Student: The target is a DUF1801 domain-containing protein: MQTNPKVDEFMDELEHPLKEELQVVRRIILEANPKMTEDIKWGGPTFSYGKNMATLTVRTKKFVHLFFQEGASIKDNSGLLDGDAEHVRVARFHSMEEVEEKKDDLVAVVEEFVRMQEAE

The starting binder is a nanobody, numbered sequentially along its chain: QVQLVETGGGSVQAGDSLTLSCAASERISSFYFMGWYRQVPGKEREPVAALDYRGSSANYADSVEGRFTISRDNAKNTMYLRMSSLKPEDTAVYYCAAYLLTRRGDLLDYWGQGTQVTVSS

Folding the sequences together gives this model.
Amino acid sequence: MQTNPKVDEFMDELEHPLKEELQVVRRIILEANPKMTEDIKWGGPTFSYGKNMATLTVRTKKFVHLFFQEGASIKDNSGLLDGDAEHVRVARFHSMEEVEEKKDDLVAVVEEFVRMQEAE
Amino acid sequence: QVQLVETGGGSVQAGDSLTLSCAASERISSFYFMGWYRQVPGKEREPVAALDYRGSSANYADSVEGRFTISRDNAKNTMYLRMSSLKPEDTAVYYCAAYLLTRRGDLLDYWGQGTQVTVSS
């Protein structure tokens, strides 16, 4: 797994009670597809394949918050992507246990996003 | 209900400058972030620039970095996009967007109706 030094520096400097959970979610996304890339954009670590998929927002301290700008377009049968906004969806993880419980659902979302980008 | 209204679009020639404004009906410091997006007909909307809630960290698309500057005025509840050295490729409908993160972790998005920017050769 190849990481972006800019994101590594951001995470090293970050003060967050769920920092380990943030790093595990980051790893899950990057390992789900080797073509996924990361950068610091939109207020935090942002993951992309062709287009931005999701951003780890770090303002909220109670849970890991993963923000999908166009999440409504991603097919998700699991309920991981939550919300009823026109475009945006979020995924929330309150503990390492919840990260592990939702890992396969997150991988499926990443794979569906990549499939959507490759279809165009 | 948050309302966003873009102004400042128009037709200009390559090399010109133009400033877009986005007036918000709520305090802009309450948003998690605000930004500008653009859309060319037949293509998907793409991000252009954004500011985080503190107004101190800006991000730009690679295609506009060095030419565009995002800023805000909290007292006027207005965000700006100063566009210089405009190119025909910058022709698009420009949208202001704002994102509110609730205490429960829901993210609500608000969008303006858009303003046309046309850059002629």
């Amino acid at each position: 797994m190849q990481t972006n030094p800019k994101v590594d520096e951001f995470m090293d400097e970050l003060e967050h009670p769920l920092k380990e959970e943030l790093q595990v979610v980051r790893r899950i996304i990057l390992e789900a597809n080797p073509k996924m890339t990361e950068d610091i954009k939109w207020g935090g670590p942002t993951f992309s394949y062709g287009k931005n998929m999701a951003t780890l927002t770090v303002r909220t301290k109670k849970f890991v918050h993963l923000f999908f700008q166009e999440g409504a377009s991603i097919k998700d049968n699991s309920g991981l992507l939550d919300g009823d906004a026109e475009h945006v969806r979020v995924a929330r993880f309150h503990s390492m246990e919840e990260v592990e419980e939702k890992k396969d659902d997150l991988v499926a979302v990443v794979e569906e996003f990549v499939r959507m980008q490759e279809a165009e | 209900q948050v309302q966003l209204v873009e102004t400042g679009g128009g037709s200009v020639q390559a090399g010109d400058s133009l400033t877009l404004s986005c007036a918000a009906s709520e305090r802009i410091s309450s948003f998690y972030f605000m930004g500008w997006y653009r859309q060319v007909p037949g293509k998907e909307r793409e991000p252009v620039a954004a500011l985080d809630y503190r107004g101190s960290s800006a991000n730009y698309a690679d295609s506009v970095e060095g030419r565009f500057t995002i800023s805000r005025d909290n007292a006027k509840n207005t965000m700006y996009l100063r566009m210089s050295s405009l190119k025909p490729e910058d022709t698009a409908v420009y949208y202001c967007a704002a994102y509110l993160l609730t205490r429960r972790g829901d993210l609500l998005d608000y969008w303006g109706q858009g303003t046309q920017v046309t850059v002629s050769s």

Tutor: Every structure and effect here is computed rather than measured, with outcomes reflecting how a model rates the interface.

Student: Is Y32→W/Y53→R/L107→K expected to increase the binder's affinity?

Tutor: No; a large decrease is expected. In the starting design, our parent until something beats it, Y32 lies against target T57 and R59, Y53 against R59, and L107 against F67. The variant has no reliable pose. Positive charges beside an arginine and a hydrophobic ring could be costly, but the swaps can't be judged separately.

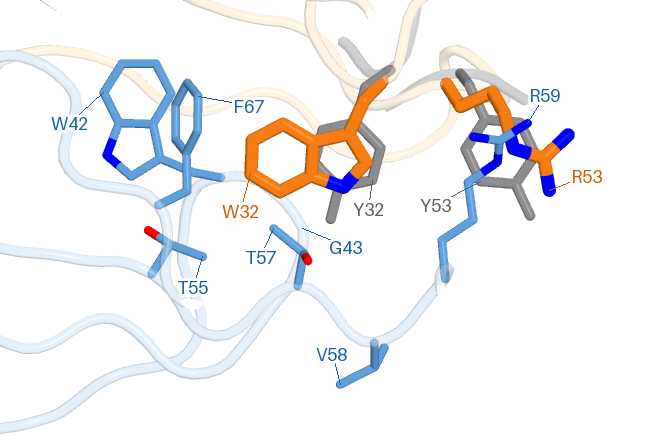
Y32→W/Y53→R near target T57, R59 and F67, with old side chains gray, new ones orange and target residues blue. Throughout, dashed lines are the polar contacts of just the one model drawn; the discussion ignores those that don't recur across predictions.

Student: Is Y32→R alone better, worse, or the same as the parent?

Tutor: Far worse, in the prediction, with no trustworthy placement. Arginine replaces a ring resting on target T57 and R59, and in this arrangement R59 may repel it.

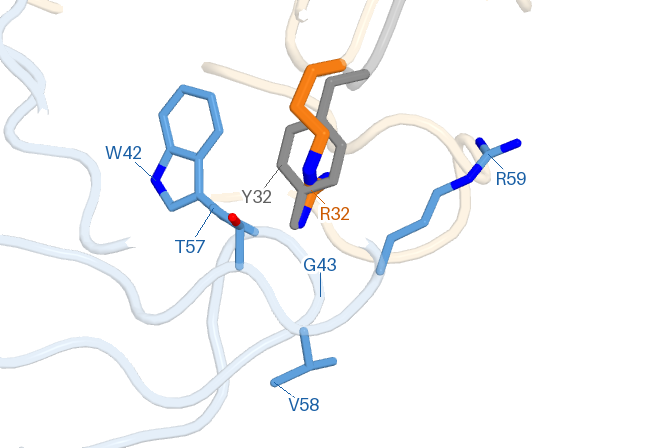
Y32→R with target W42, T57 and R59.

Student: Say whether D109→Y hurts or helps predicted binding.

Tutor: It hurts. Binder D109, in CDR3, sits against target V88. Tyrosine might seem a natural partner for valine, but the model cannot place this variant with confidence. The ring may need more room than the site offers.

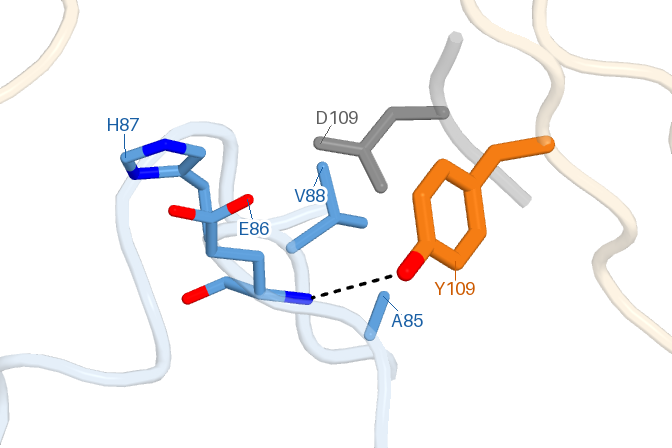
D109→Y beside target A85, E86, H87 and V88.

Student: What is your verdict on F31→E: a help, a hindrance, or neither?

Tutor: A predicted hindrance. Binder F31, in CDR1, only grazes target R59. Glutamate could in principle pair with that arginine, yet no dependable pose emerges. So faint a contact doesn't explain the loss.

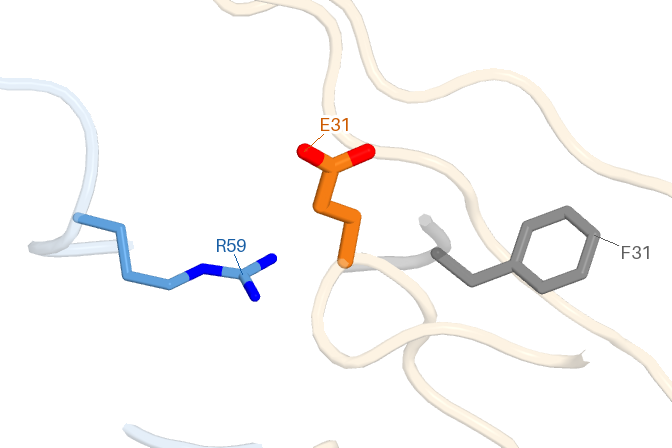
F31→E and target R59.

Student: Should we expect L101→H to raise affinity?

Tutor: No; a decrease is expected. L101, in the binder's CDR3, leans on target H65. The variant's placement is uncertain, but a polar ring may be a poor substitute for that aliphatic contact.

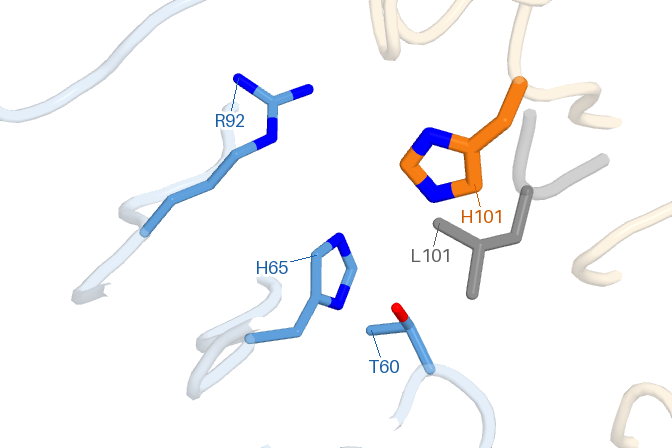
L101→H among target T60, H65 and R92.

Student: How does Y32→H compare with the parent?

Tutor: About the same, by prediction, so it isn't kept. Histidine still touches target T57 but leaves R59. Binder D52 gains contact with target W42 as binder P47 loses it, and the salt bridge from binder E44 to target K51 disappears. A smaller, largely neutral ring seems tolerable here.

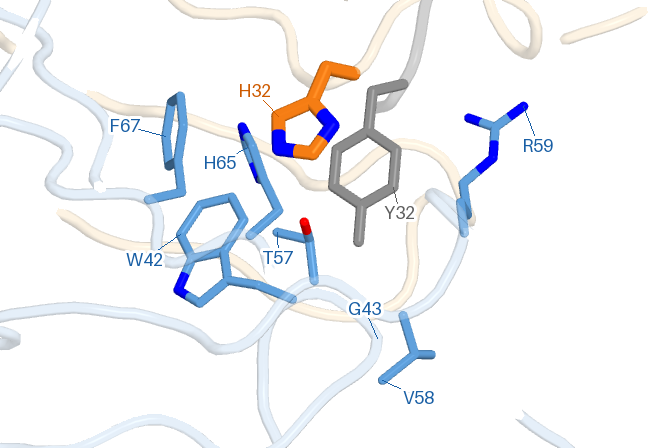
Y32→H with target W42, T57, R59 and F67.

Student: Does F33→L/Y53→K/L101→Y hurt or help?

Tutor: It hurts modelled binding. In the parent, F33 meets target W42 and F67, Y53 meets R59, and L101 meets H65. All the CDR loops change at once, and without a credible pose I can't assign the loss to any one swap.

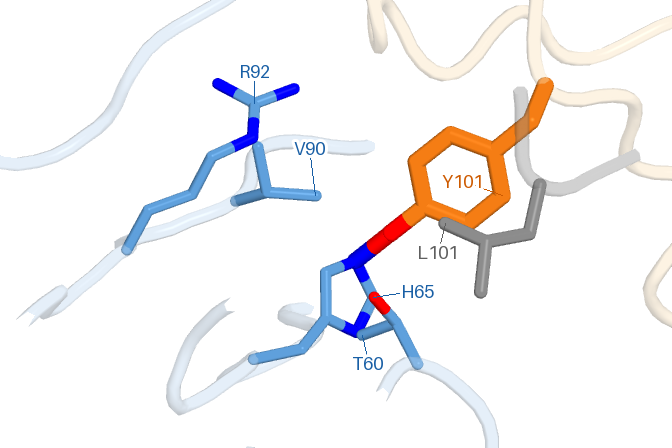
L101→Y near target H65, V90 and R92.

Student: Would you call N59→Y a help, a hindrance, or neither?

Tutor: A hindrance, the model says. Binder N59, in CDR2, rests against target K41. The much larger tyrosine may crowd that spot, though the variant's geometry is too uncertain to confirm it.

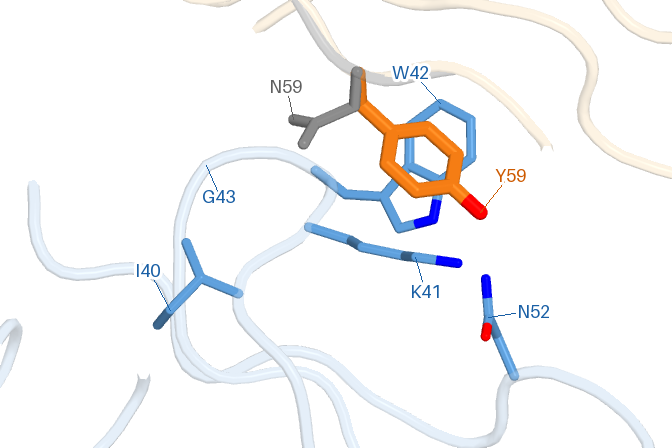
N59→Y near target K41 and W42, with the variant laid onto the parent's pose.

Student: Is L101→I expected to strengthen binding?

Tutor: No; little change is expected, and the parent stays. Isoleucine keeps the contact with target H65 and reaches T57, while binder Y32 gains a hydrogen bond to the backbone of target W42. These additions bring no clear benefit, but compared with histidine, an aliphatic side chain seems to suit the position.

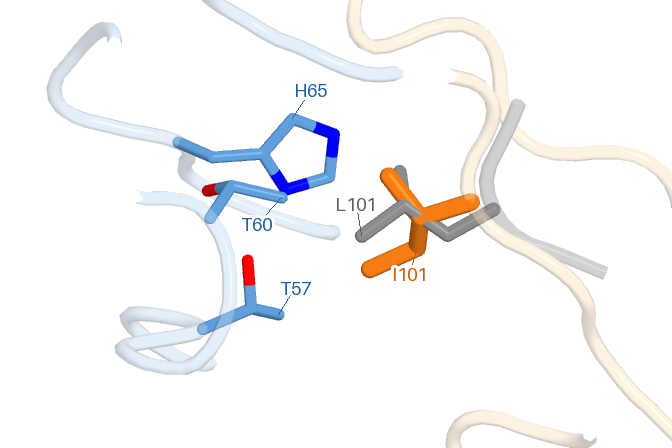
L101→I with target T57, T60 and H65.

Student: Is Y99→H better, worse, or the same?

Tutor: Worse, as computed. Binder Y99, in CDR3, covers target F67 and V88. The model finds no convincing arrangement for the variant; histidine, smaller and more polar, probably covers this hydrophobic patch less well.

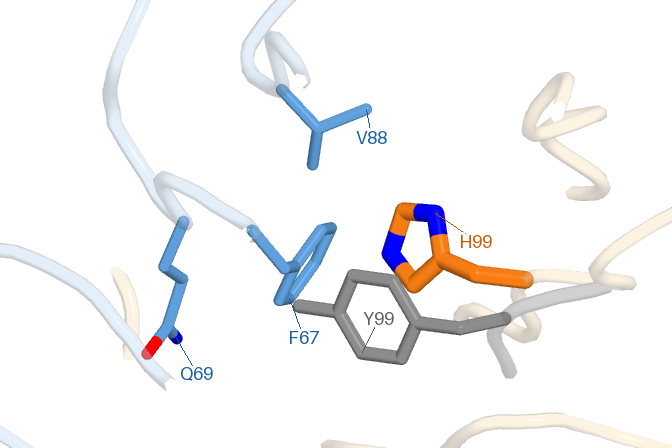
Y99→H beside target F67, Q69 and V88.

Student: Say whether F33→V hurts or helps.

Tutor: It helps predicted binding, and this variant becomes the parent. Valine keeps touching target W42 but gives up F67. Binder Y32 now hydrogen-bonds to the W42 backbone, binder Y99 reaches W42, and binder D52 meets target G43, although binder P47 leaves W42. The smaller side chain may let its neighbours settle around that target loop.

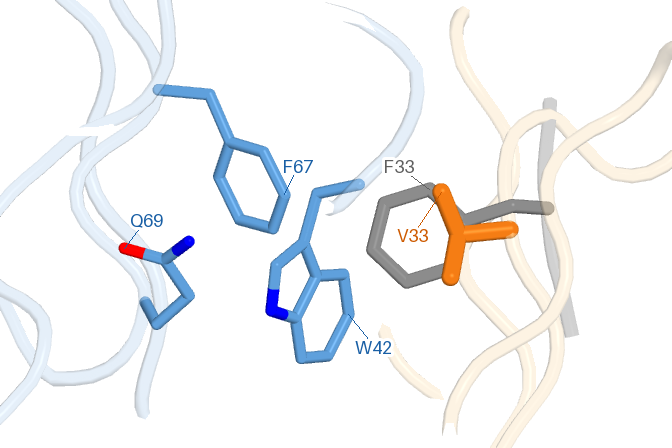
F33→V with target W42, F67 and Q69.

Student: What is your verdict on Y32→R in this parent?

Tutor: A large predicted hindrance again, leaving the pose unresolved. The tyrosine being removed now bonds to the backbone of target W42 as well as lying against T57 and R59. Repulsion from R59 remains a plausible cause.

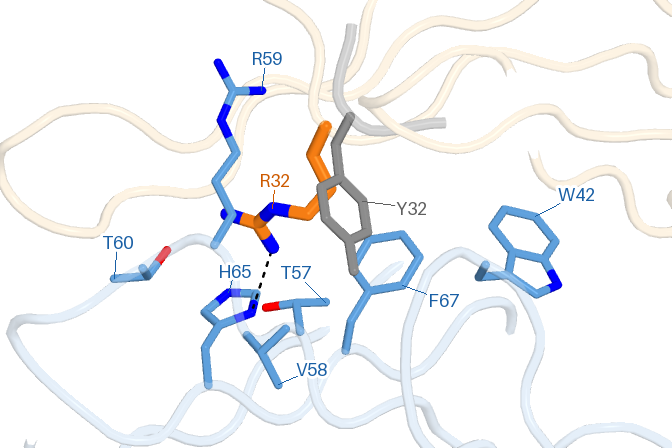
Y32→R in the V33 background, near target W42, T57 and R59.

Student: Is Y32→T/Y53→D/G105→L expected to increase affinity?

Tutor: No; a large decrease is expected, with no reliable structure. Both binder tyrosines that lean on target R59 are gone. So is G105, whose backbone hydrogen-bonds to target H65 and R92, and leucine may not allow the same CDR3 shape as glycine. Any of these could contribute.

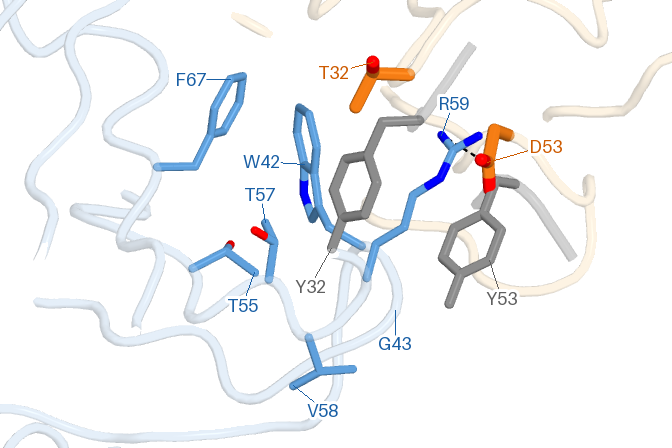
Y32→T/Y53→D with target W42, T57 and R59.

Student: Is S30→R/Y32→L/V33→M better, worse, or the same as the parent?

Tutor: Better in the prediction, so all three swaps carry forward. The binder shifts on the target. R30, like the serine before it, only brushes target R59. L32 trades the tyrosine's contacts for target F67, and the long, flexible M33 spans target W42, F67 and Q69.

In the binder's framework, Y37 gains target H87, P47 meets E70, and R45 forms a salt bridge with E86. Binder D52, N59 and Y99 lose target G43, K41 and W42, respectively. Hydrophobic coverage of F67 may contribute, but no single swap can take the credit.

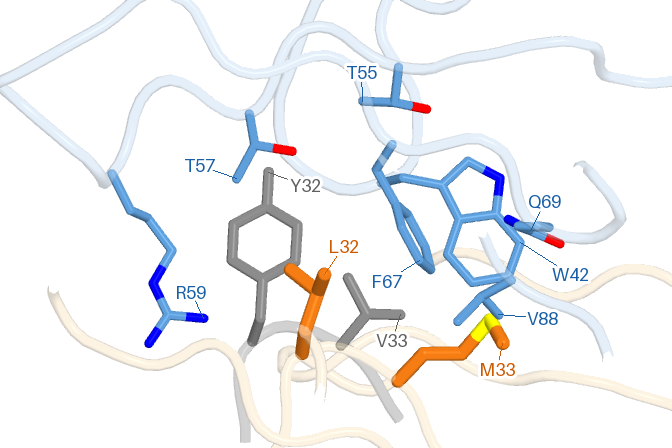
Y32→L/V33→M among target W42, F67 and Q69.

Student: Does L107→Y hurt or help?

Tutor: It hurts modelled binding badly. Binder L107 sits on target F67, V88 and V90. Tyrosine keeps those and adds H65, but binder M33, Y37 and P47 lose target Q69, H87 and E70, respectively. The bulky ring may wedge other parts of the interface apart.

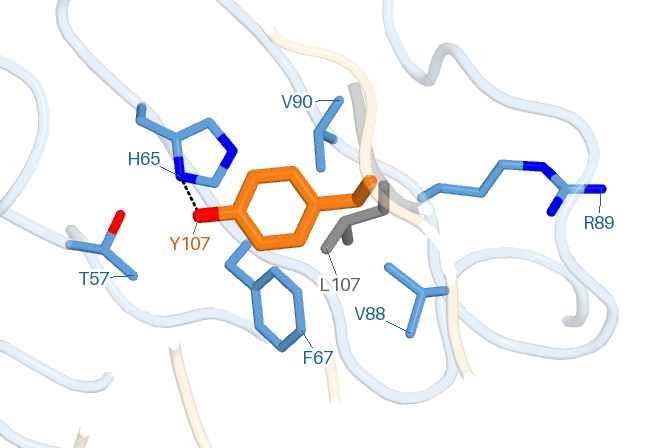
L107→Y against target H65, F67, V88 and V90.

Student: And L107→I: a help, a hindrance, or neither?

Tutor: A predicted help, giving a new parent. Isoleucine touches the same target residues, F67, V88 and V90, so the contacts alone don't explain the gain. Branching closer to the backbone may fit this strand surface better without adding bulk.

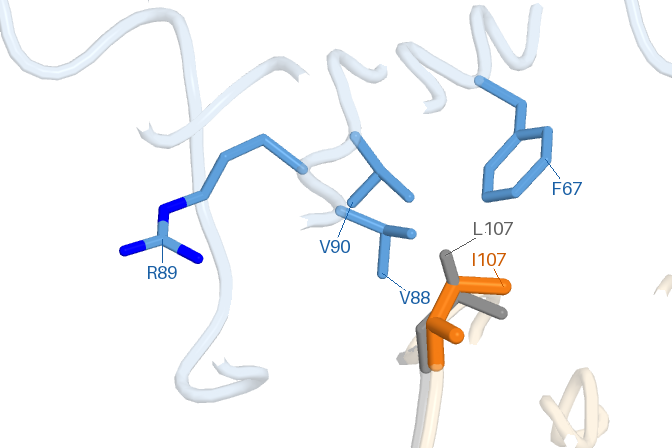
L107→I against target F67, V88 and V90.

Student: Is L32→R expected to raise affinity?

Tutor: Yes, an increase is expected, and the swap is kept. Arginine holds the contact with target F67 and adds a hydrogen bond to the W42 backbone. Binder N59 loses contact with target W42, and binder G105 loses its backbone bond to target R92.

In the earlier parents, where arginine fares badly, position 32 lies against target R59. Here it lies against F67, so the arginine can plausibly use its nonpolar stem and polar tip with less repulsion.

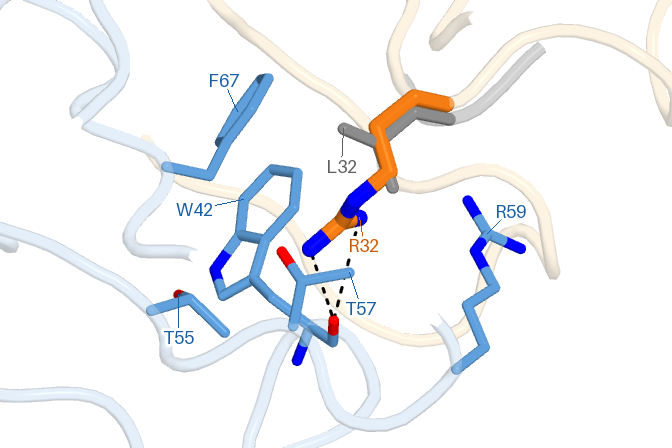
L32→R with target W42, R59 and F67.

Student: Is N59→S better, worse, or the same?

Tutor: Far worse, as computed, so the parent stands. Binder N59 hydrogen-bonds to target Q69. Serine instead meets target K41 and W42, bonding to the W42 backbone, and the pose moves. Binder R32 and Y37 gain hydrogen bonds to target T57 and Q69, respectively, but M33 loses target F67 and Q69, and Y37 loses H87. Asparagine may hold the binder where M33 fits well.

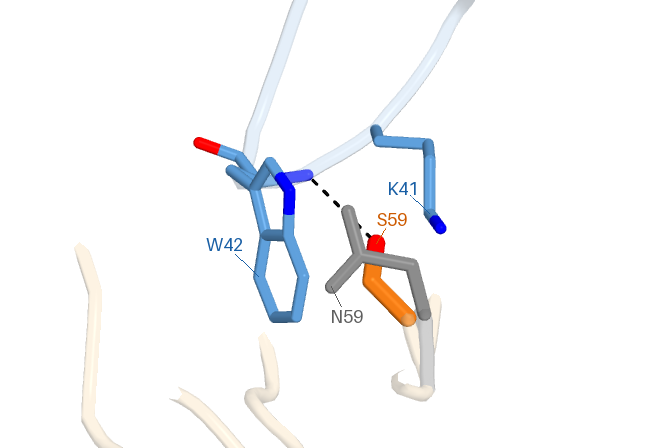
N59→S near target K41 and W42, with the parent laid onto the variant's pose.

Student: Which design comes out best overall?

Tutor: The one carrying S30→R/Y32→R/F33→M/L107→I. It has a confidently modelled interface and is predicted to bind far better than the start: QVQLVETGGGSVQAGDSLTLSCAASERISRFRMMGWYRQVPGKEREPVAALDYRGSSANYADSVEGRFTISRDNAKNTMYLRMSSLKPEDTAVYYCAAYLLTRRGDILDYWGQGTQVTVSS

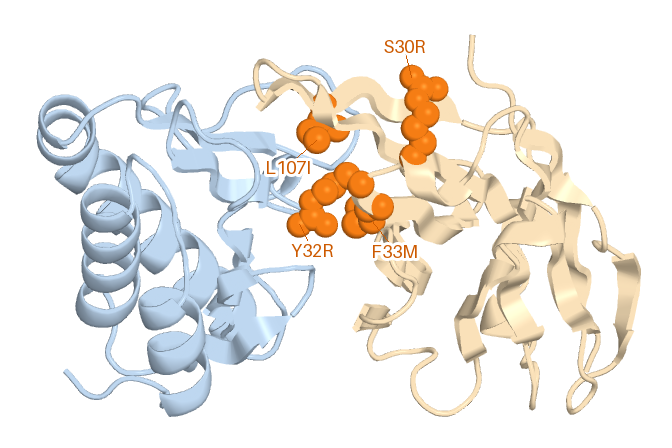
The whole final complex, with the target pale blue, the binder pale orange and the side chains that differ from the start as orange spheres.

Student: What does this target want from a binder?

Tutor: The predictions favor well-fitted hydrophobic coverage of target W42, F67, V88 and V90. On the binder, that means isoleucine at 107, tyrosine at 99 and a flexible methionine at 33, though methionine's own effect is never isolated. Arginine suits 32 when it can lie on target F67 and reach the W42 backbone. Position 101 accepts leucine or isoleucine, while R30 has no demonstrated role.

Polar contacts surround that patch. Binder N59 hydrogen-bonds to target Q69, binder S57 to the W42 backbone, and binder D109 to the E86 backbone. Binder R45 and D106 form salt bridges with target E86 and R92, and the CDR3 backbone bonds to target H65 and R92.

The predictions disfavor tyrosine at binder positions 59, 107 and 109, serine at 59, histidine at 99 or 101, glutamate at 31, and arginine at 32 while that position lies against target R59. They favor choosing each side chain for the pose the binder currently adopts, and reconsidering a rejected residue when that pose shifts.